The target was a type II toxin-antitoxin system VapC family toxin from a Deltaproteobacteria bacterium.

Toxin sequence: MVVLDTCAWLWMCSESTKLSRAAREAITREQRHDGLVVSIISAWEIAKLVQKAKLSFSIPCSEWIEGAVRADGVTMHPLTPEICVESTELPGVFHGDPADQLIVATARLLGAPVVTGDRKIRDYAHVATLW

Starting nanobody, numbered sequentially along the chain: QVQLVESGGGLVQAGGSLRLSCTASGRTFGTLGFAWFRQAPGKERDRVSAISGGLSIPWYHDSVKGRFTISRDNAKNTVYLQMNSLKPEDTAVYYCAAEEVGLTDSGSGYQYWGQGTQVTVSS

This is the structural model for those sequences.
């Protein structure tokens, strides 16, 4: 089981070369076991990037998100009250934005690593990462 | 650089079918999103159908939903538009366009365009 951060999910669904080799191998392995977890906050982040004209798709954003949540091996994880509280009580110092905090909290409560190229998450001592 | 070449246009009677092809040359085909646009004389260019890169998620404008089918064949670097139950109002020049998904500073736009293929539907 792995948690994908927003960019890792985006690049997996787009078959982008921006995924590292280790991330691609981990994703392929976990797909066979339905072991890819994506926080629902990542769907919001993608919609925000489209709103800000920082990301575009050949299809409407809503259609892309509906297809991407059904990607092979992916389970969308809700923002439970427990995750919300954990995200504000992360041990040590974490420099990520609120969406990163929710993703890290999700991974910590699941006992799963985060697939991420984001240095702020990779440098955080209290969650395992893959990249 | 990606180059797009459309084919399959022509004259067809109402109720008939045509299959448009868009062959891409150049870099990575599978990561490109594709769209078909059409433009009738004196009208604005409209997006008719699209297919995402990677997952190949299709989309259709309401005016063609149920009649047109977009698909892609990665082995042939080709995107297809199967057009069934054609109507005179489908008469237009059809353009293939392509876009790489990515984070950008300037927003979106289809970066690559074909020259277009004429579709004429007679009553």
């Amino acid at each position: 089981m792995v948690v994908l951060d927003t960019c890792a999910w985006l690049w997996m669904c787009s078959e982008s070369t921006k995924l590292s080799r280790a991330a691609r191998e981990a994703i392929t392995r976990e797909q066979r076991h339905d072991g890819l977890v994506v926080s629902i906050i990542s769907a919001w982040e993608i919609a925000k990037l489209v709103q800000k004209a920082k990301l575009s798709f050949s299809i409407p954003c809503s259609e892309w998100i509906e297809g991407a949540v059904r990607a092979d091996g992916v389970t969308m994880h809700p923002l439970t009250p427990e995750i919300c509280v954990e995200s504000t009580e992360l041990p040590g110092v974490f420099h990520g934005d609120p969406a990163d905090q929710l993703i890290v909290a999700t991974a910590r409560l699941l006992g799963a690593p985060v697939v991420t190229g984001d240095r702020k998450i990779r440098d955080y001592a209290h969650v395992a990462t893959l990249w | 650089q990606v180059q797009l070449v459309e084919s399959g246009g022509g004259l067809v009677q109402a109720g008939g079918s045509l299959r448009l092809s868009c062959t891409a040359s150049g870099r990575t085909f599978g990561t490109l999103g594709f769209a078909w646009f059409r433009q009738a004389p004196g009208k604005e260019r409209d997006r008719v159908s699209a297919i995402s890169g990677g997952l190949s998620i299709p989309w259709y404008h309401d005016s063609v939903k149920g009649r047109f089918t977009i698909s892609r064949d990665n082995a042939k670097n080709t995107v297809y538009l199967q057009m069934n139950s054609l109507k005179p109002e489908d008469t237009a020049v059809y353009y293939c366009a392509a876009e790489e998904v990515g984070l950008t500073d300037s927003g979106s736009g289809y970066q690559y365009w074909g020259q277009g293929t004429q579709v004429t539907v007679s009553s």

All structures and effects on binding described here were computed, and none was measured.

The first mutant, combining Gly30→Ser in CDR1 with Glu99→Arg in CDR3, was predicted to bind better than the starting nanobody. Ser30 supplied a hydroxyl that hydrogen-bonded to toxin Glu15, which glycine had only grazed. Arg99 kept the glutamate's hydrogen bond to toxin Ser56 and also laid its long side chain against Ser56 and Ser58 in the same loop. These additions may have outweighed the loss of a backbone hydrogen bond between nanobody Gly107 and toxin Ala53. The mutant became the template.

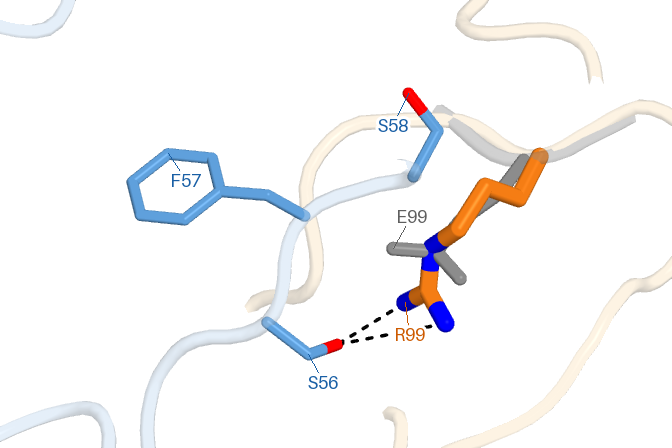
Glu99→Arg beside toxin Ser56, Phe57 and Ser58, with the old side chain in gray, the new one in orange and toxin residues in blue. The close-ups each come from a single predicted structure, whose polar contacts are dashed; a bond that most other predictions lack is treated as absent in the text.

Leu55→Trp, in CDR2, was predicted to be severely damaging, and the template was retained. The leucine had rested against toxin Cys13 and Ala71 while its backbone hydrogen-bonded to that of Cys13. With tryptophan, no reliable binding mode emerged, suggesting that the site could accommodate a flexible aliphatic group but not a broad, rigid indole.

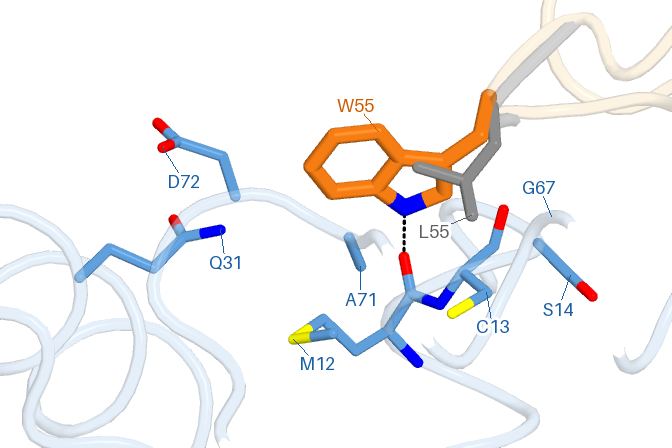
Leu55→Trp near toxin Cys13, Gly67 and Ala71.

Gly54→Arg in CDR2, together with Arg99→Gln, was expected to reduce affinity and was not adopted. Where glycine had made little contact, Arg54 packed against toxin Cys13 and Ser14 and hydrogen-bonded to Ser16 and the Met12 backbone. Gln99 shifted from toxin Ser56 to Phe57 and Ser58, bonding to the backbone of the latter. Meanwhile, nanobody Leu55 lost its backbone bond to toxin Cys13, and nanobody Ile57 lost contact with toxin Trp64. The new contacts may have come at the cost of unseating CDR2, although either mutation could have been responsible.

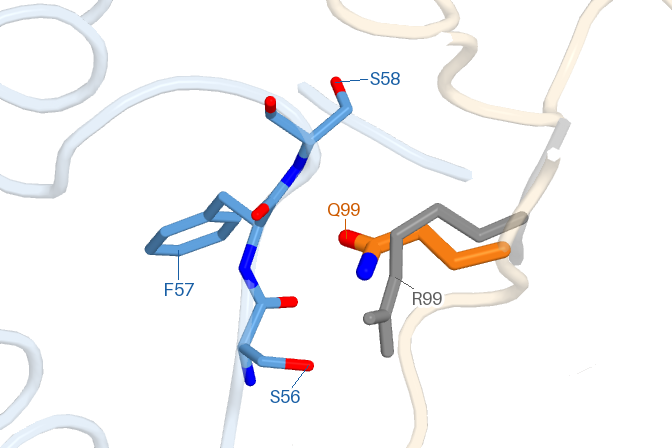
Arg99→Gln beside toxin Ser56, Phe57 and Ser58.

Thr31→Ser in CDR1 was expected to enhance affinity, and it entered the template. Threonine had packed against toxin Glu15, whereas serine, lacking the methyl group, merely brushed Ser14 and Glu15. The contacts did not explain the gain, which came with less packing at the mutated position.

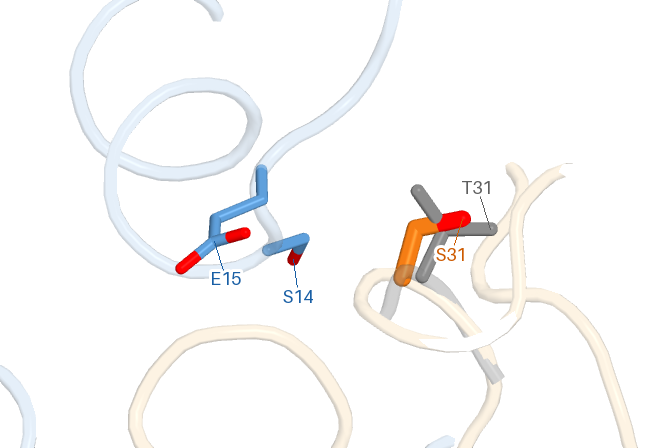
Thr31→Ser next to toxin Ser14 and Glu15.

The CDR3 pair Val101→Ser and Gly107→Ser was predicted to impair binding, so the template stood. Valine had packed against toxin Ser14 and Phe57, but the small, polar Ser101 reached neither. Ser107 gained contact with toxin Ala53, and other contacts shifted, including a new backbone bond from nanobody Gly102 to toxin Ser56. However, nanobody Ser30 lost its bond to toxin Glu15, and nanobody Leu55 drew away from toxin Ala71. Removing nonpolar cover from the toxin's phenylalanine ring was a plausible cost.

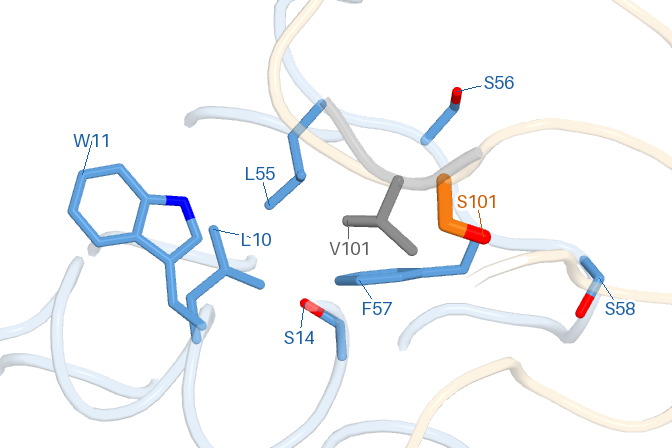
Val101→Ser among toxin Leu10, Ser14, Leu55 and Phe57.

A mutant carrying Ile57→Met in CDR2 and Val101→Leu was predicted to bind worse and was set aside. Methionine kept the isoleucine's contacts with toxin Trp64 and Gly67 but gave up Ile59. Leu101 reached toxin Leu10 and Leu55 and kept Phe57 while leaving Ser14, and the nanobody's own Leu55 lost contact with toxin Ala71. Both mutations preserved hydrophobicity, so the penalty probably reflected shape at one or both sites.

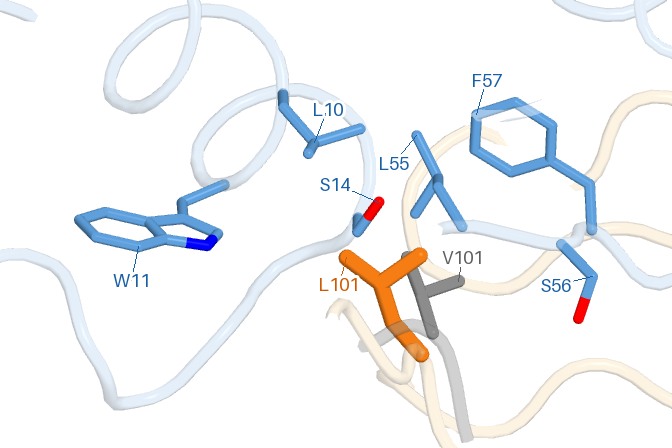
Val101→Leu among toxin Leu10, Ser14, Leu55 and Phe57.

Thr104→Ser in CDR3 was predicted to be tolerated, with essentially no change in binding, and the template kept threonine. Thr104 had only skimmed toxin Lys54, and serine stayed similarly peripheral to Ala53 and Lys54. The threonine methyl group apparently contributed little.

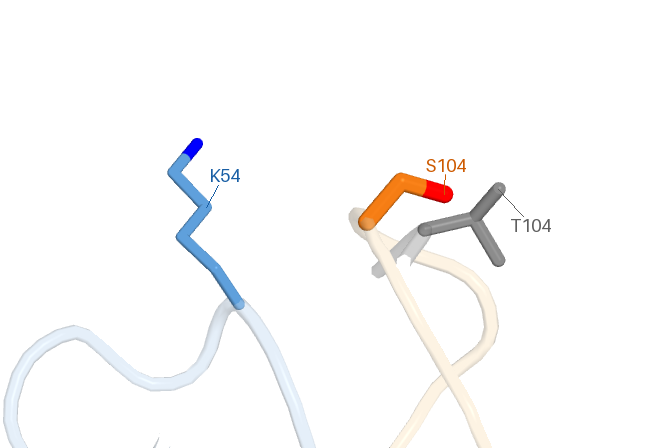
Thr104→Ser beside toxin Lys54.

Combining Gly53→Lys and Leu55→Ile in CDR2 with Leu103→Pro in CDR3 was expected to hurt binding badly, leaving the template unchanged. No dependable complex was obtained. In the template, Gly53 lay at the edge of toxin Cys13 and Ser14, Leu55 nestled against toxin Cys13, Ala68 and Ala71, and Leu103 covered toxin Leu10, Trp11 and Leu55. A long charged side chain, a branch next to the backbone and a backbone-constraining ring could each have disturbed these sites, and their effects could not be separated.

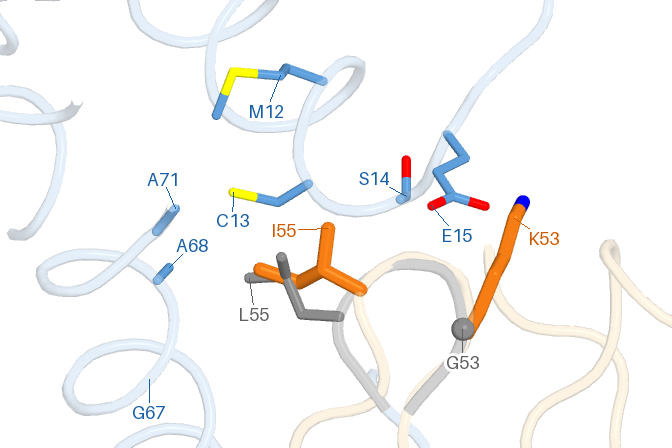
Leu55→Ile and Gly53→Lys near toxin Cys13, Ser14, Ala68 and Ala71.

For Ser31→Thr and Gly33→Ser in CDR1, made with Leu103→Ser, binding was predicted to be far worse, and none was kept. The model could not place this mutant with confidence. Position 31 reverted to a residue already found less favorable, and position 33 acquired a side chain near toxin Ser58. Ser103 offered a small hydroxyl to the hydrophobic patch of toxin Leu10, Trp11 and Leu55. That mismatch was a likely contributor, though it was not tested alone.

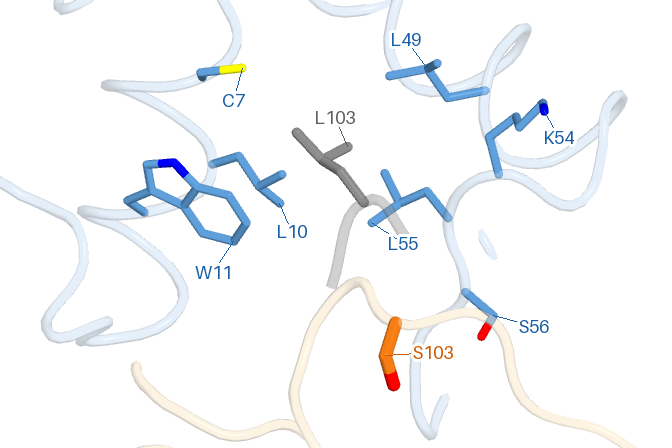
Leu103→Ser near toxin Leu10, Trp11, Leu49 and Leu55, with the mutant laid onto the template's pose.

Gly54→Asn, Leu55→Phe and Leu103→Phe together were predicted to reduce affinity sharply and were discarded. The contacts of the two leucines, with toxin Cys13, Ala68 and Ala71 at one site and Leu10, Trp11 and Leu55 at the other, gave way to an uncertain binding mode. Phe55 may have repeated the difficulty of fitting tryptophan there. Crowding by Phe103, or lost backbone freedom at position 54, could also have contributed.

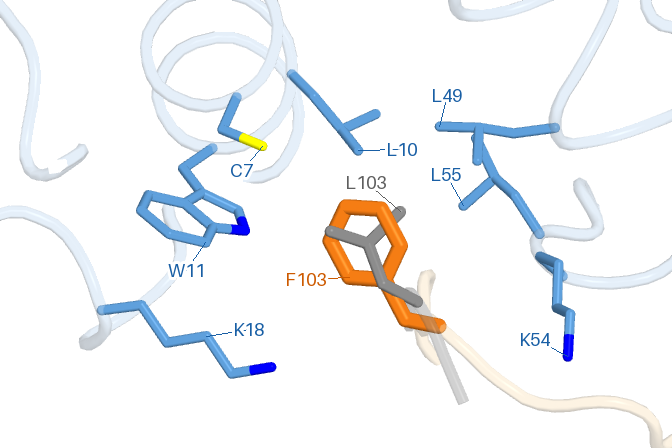
Leu103→Phe among toxin Leu10, Trp11, Leu49 and Leu55.

Ile57→Leu, accompanied by Gly102→Thr and Ser108→Thr in CDR3, was predicted to improve binding, giving a new template. Unlike methionine, leucine preserved contact with toxin Ile59 as well as Trp64 and Gly67. Both threonines stayed marginal, Thr102 near toxin Trp11, Lys54 and Leu55, and Thr108 near toxin Ser56. Elsewhere, nanobody Val101 gained packing against toxin Leu10, and nanobody Arg99 moved its hydrogen bond from the side chain of toxin Ser56 to the backbone. CDR3 may have settled more snugly, but no single mutation could be credited.

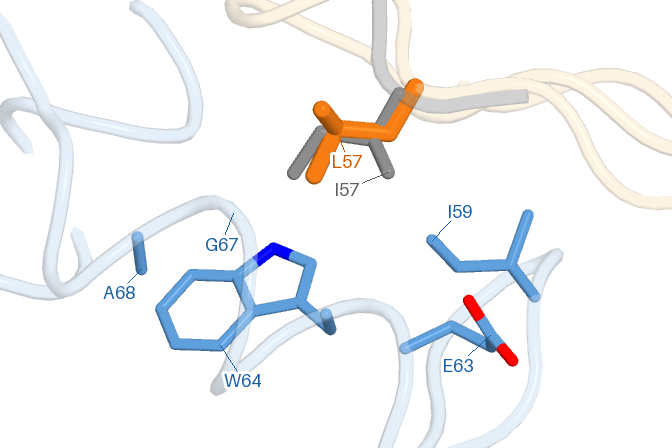
Ile57→Leu beside toxin Ile59, Trp64 and Gly67.

Ser30→Ala was expected to leave affinity about the same, and serine was retained. Alanine could not hydrogen-bond to toxin Glu15, and nanobody Val101 also slipped off toxin Leu10. Neither contact therefore seemed essential. This pointed toward Arg99 as the more useful mutation in the first mutant, although the background had since changed.

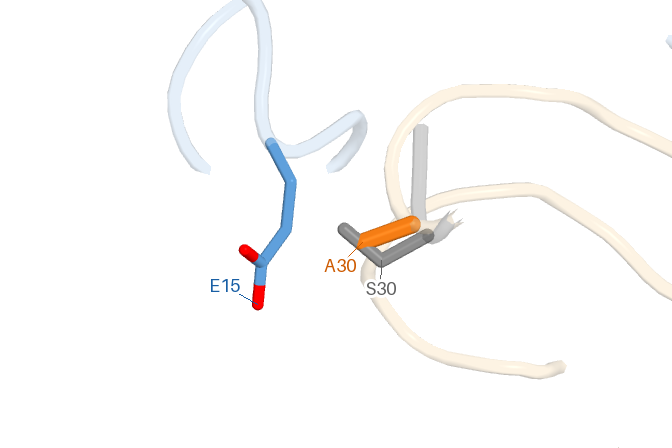
Ser30→Ala next to toxin Glu15.

The mutant bearing Ala50→Glu and Ser52→Val in CDR2, plus Thr102→Gln, was predicted to impair binding severely and did not replace the template. It yielded no trustworthy arrangement on the toxin. The small Ala50 and Ser52 had sat against toxin Ser58 and Ile59, respectively, while Thr102 had made only glancing contact. A carboxylate or a branched side chain may have crowded the close approach of CDR2 to this toxin loop, though a role for Gln102 could not be excluded.

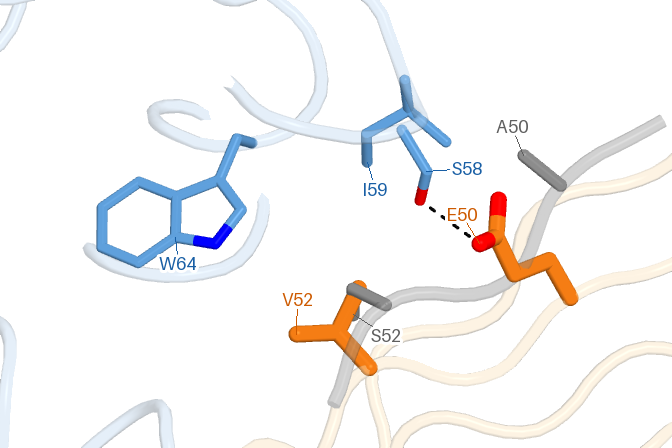
Ser52→Val and Ala50→Glu near toxin Ser58, Ile59 and Trp64.

Leu103→Ile with Gly107→Ala was predicted to be advantageous, and both were carried into the template. Isoleucine stayed on toxin Leu10 and Trp11 but exchanged toxin Leu55 for Leu49. Ala107 kept the backbone hydrogen bond that glycine had by then regained with toxin Ala53, and added packing against toxin Lys54 and Leu55. The pair may have been complementary, with the alanine methyl covering the leucine that position 103 had vacated.

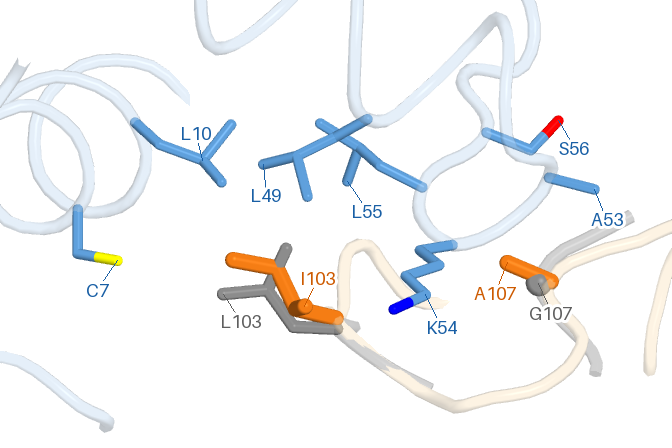
Leu103→Ile and Gly107→Ala among toxin Leu10, Leu49, Ala53, Lys54 and Leu55.

Ser31→Gly, Ser52→Thr and Gly54→Leu were together expected to reduce affinity greatly, and the template was kept. Gly31 remained peripheral, Thr52 still lay against toxin Ile59, and Leu54 added packing along toxin Cys13 to Ser16. Nanobody Ser30 lost its bond to toxin Glu15, and nanobody Val101 its contact with toxin Leu10, but similar losses had been tolerated with Ala30 and did not explain so large a penalty. Every replacement of Gly54 had occurred in a poorer mutant, hinting that the loop needed glycine's flexibility or small size.

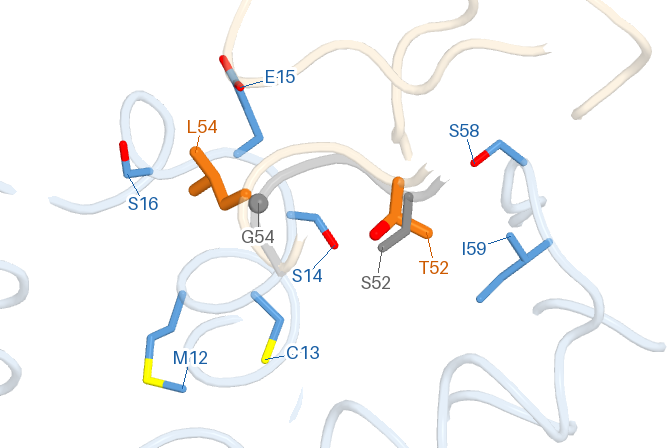
Gly54→Leu and Ser52→Thr near toxin Cys13 to Ser16, Ser58 and Ile59.

The best design thus carried Gly30→Ser, Thr31→Ser, Ile57→Leu, Glu99→Arg, Gly102→Thr, Leu103→Ile, Gly107→Ala and Ser108→Thr. Its interface was modelled with confidence, and it was predicted to bind far better than the starting nanobody.

Final sequence: QVQLVESGGGLVQAGGSLRLSCTASGRTFSSLGFAWFRQAPGKERDRVSAISGGLSLPWYHDSVKGRFTISRDNAKNTVYLQMNSLKPEDTAVYYCAAREVTITDSATGYQYWGQGTQVTVSS

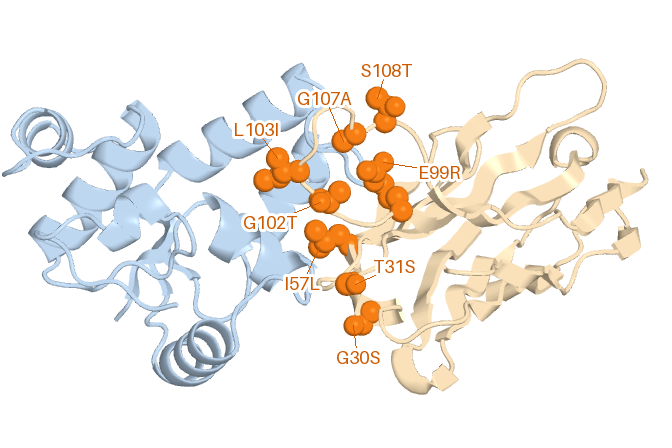
The final complex, with the toxin in pale blue, the nanobody in pale orange and side chains that differ from the start as orange spheres.

Overall, the predictions favored medium-sized aliphatic side chains on the toxin's nonpolar surfaces. In CDR2, Leu55 sat against toxin Cys13 and Ala68, and Leu57 against toxin Ile59, Trp64 and Gly67, while the nanobody's unmutated Trp59 covered toxin Ile59 and Pro60. In CDR3, Val101 met toxin Leu10, Ser14 and Phe57, and Ile103 met toxin Leu10, Trp11 and Leu49.

The toxin loop from Ala53 to Ser58 was held largely through hydrogen bonds, made by nanobody Arg47, Ile51, Arg99, Thr104, Ala107 and Tyr110. Here the predictions favored the long arginine at position 99 and a small alanine at 107. Elsewhere they preferred serine to threonine at 31 and were indifferent to small changes at 30 and 104.

The clearest thing to avoid was tryptophan at nanobody position 55. Evidence from combined mutations also argued against other replacements of Leu55, enlarging positions 50 and 52 to 54, replacing Val101, and placing serine, proline or phenylalanine at 103. The predictions rewarded a close fit of modest side chains more consistently than added bulk.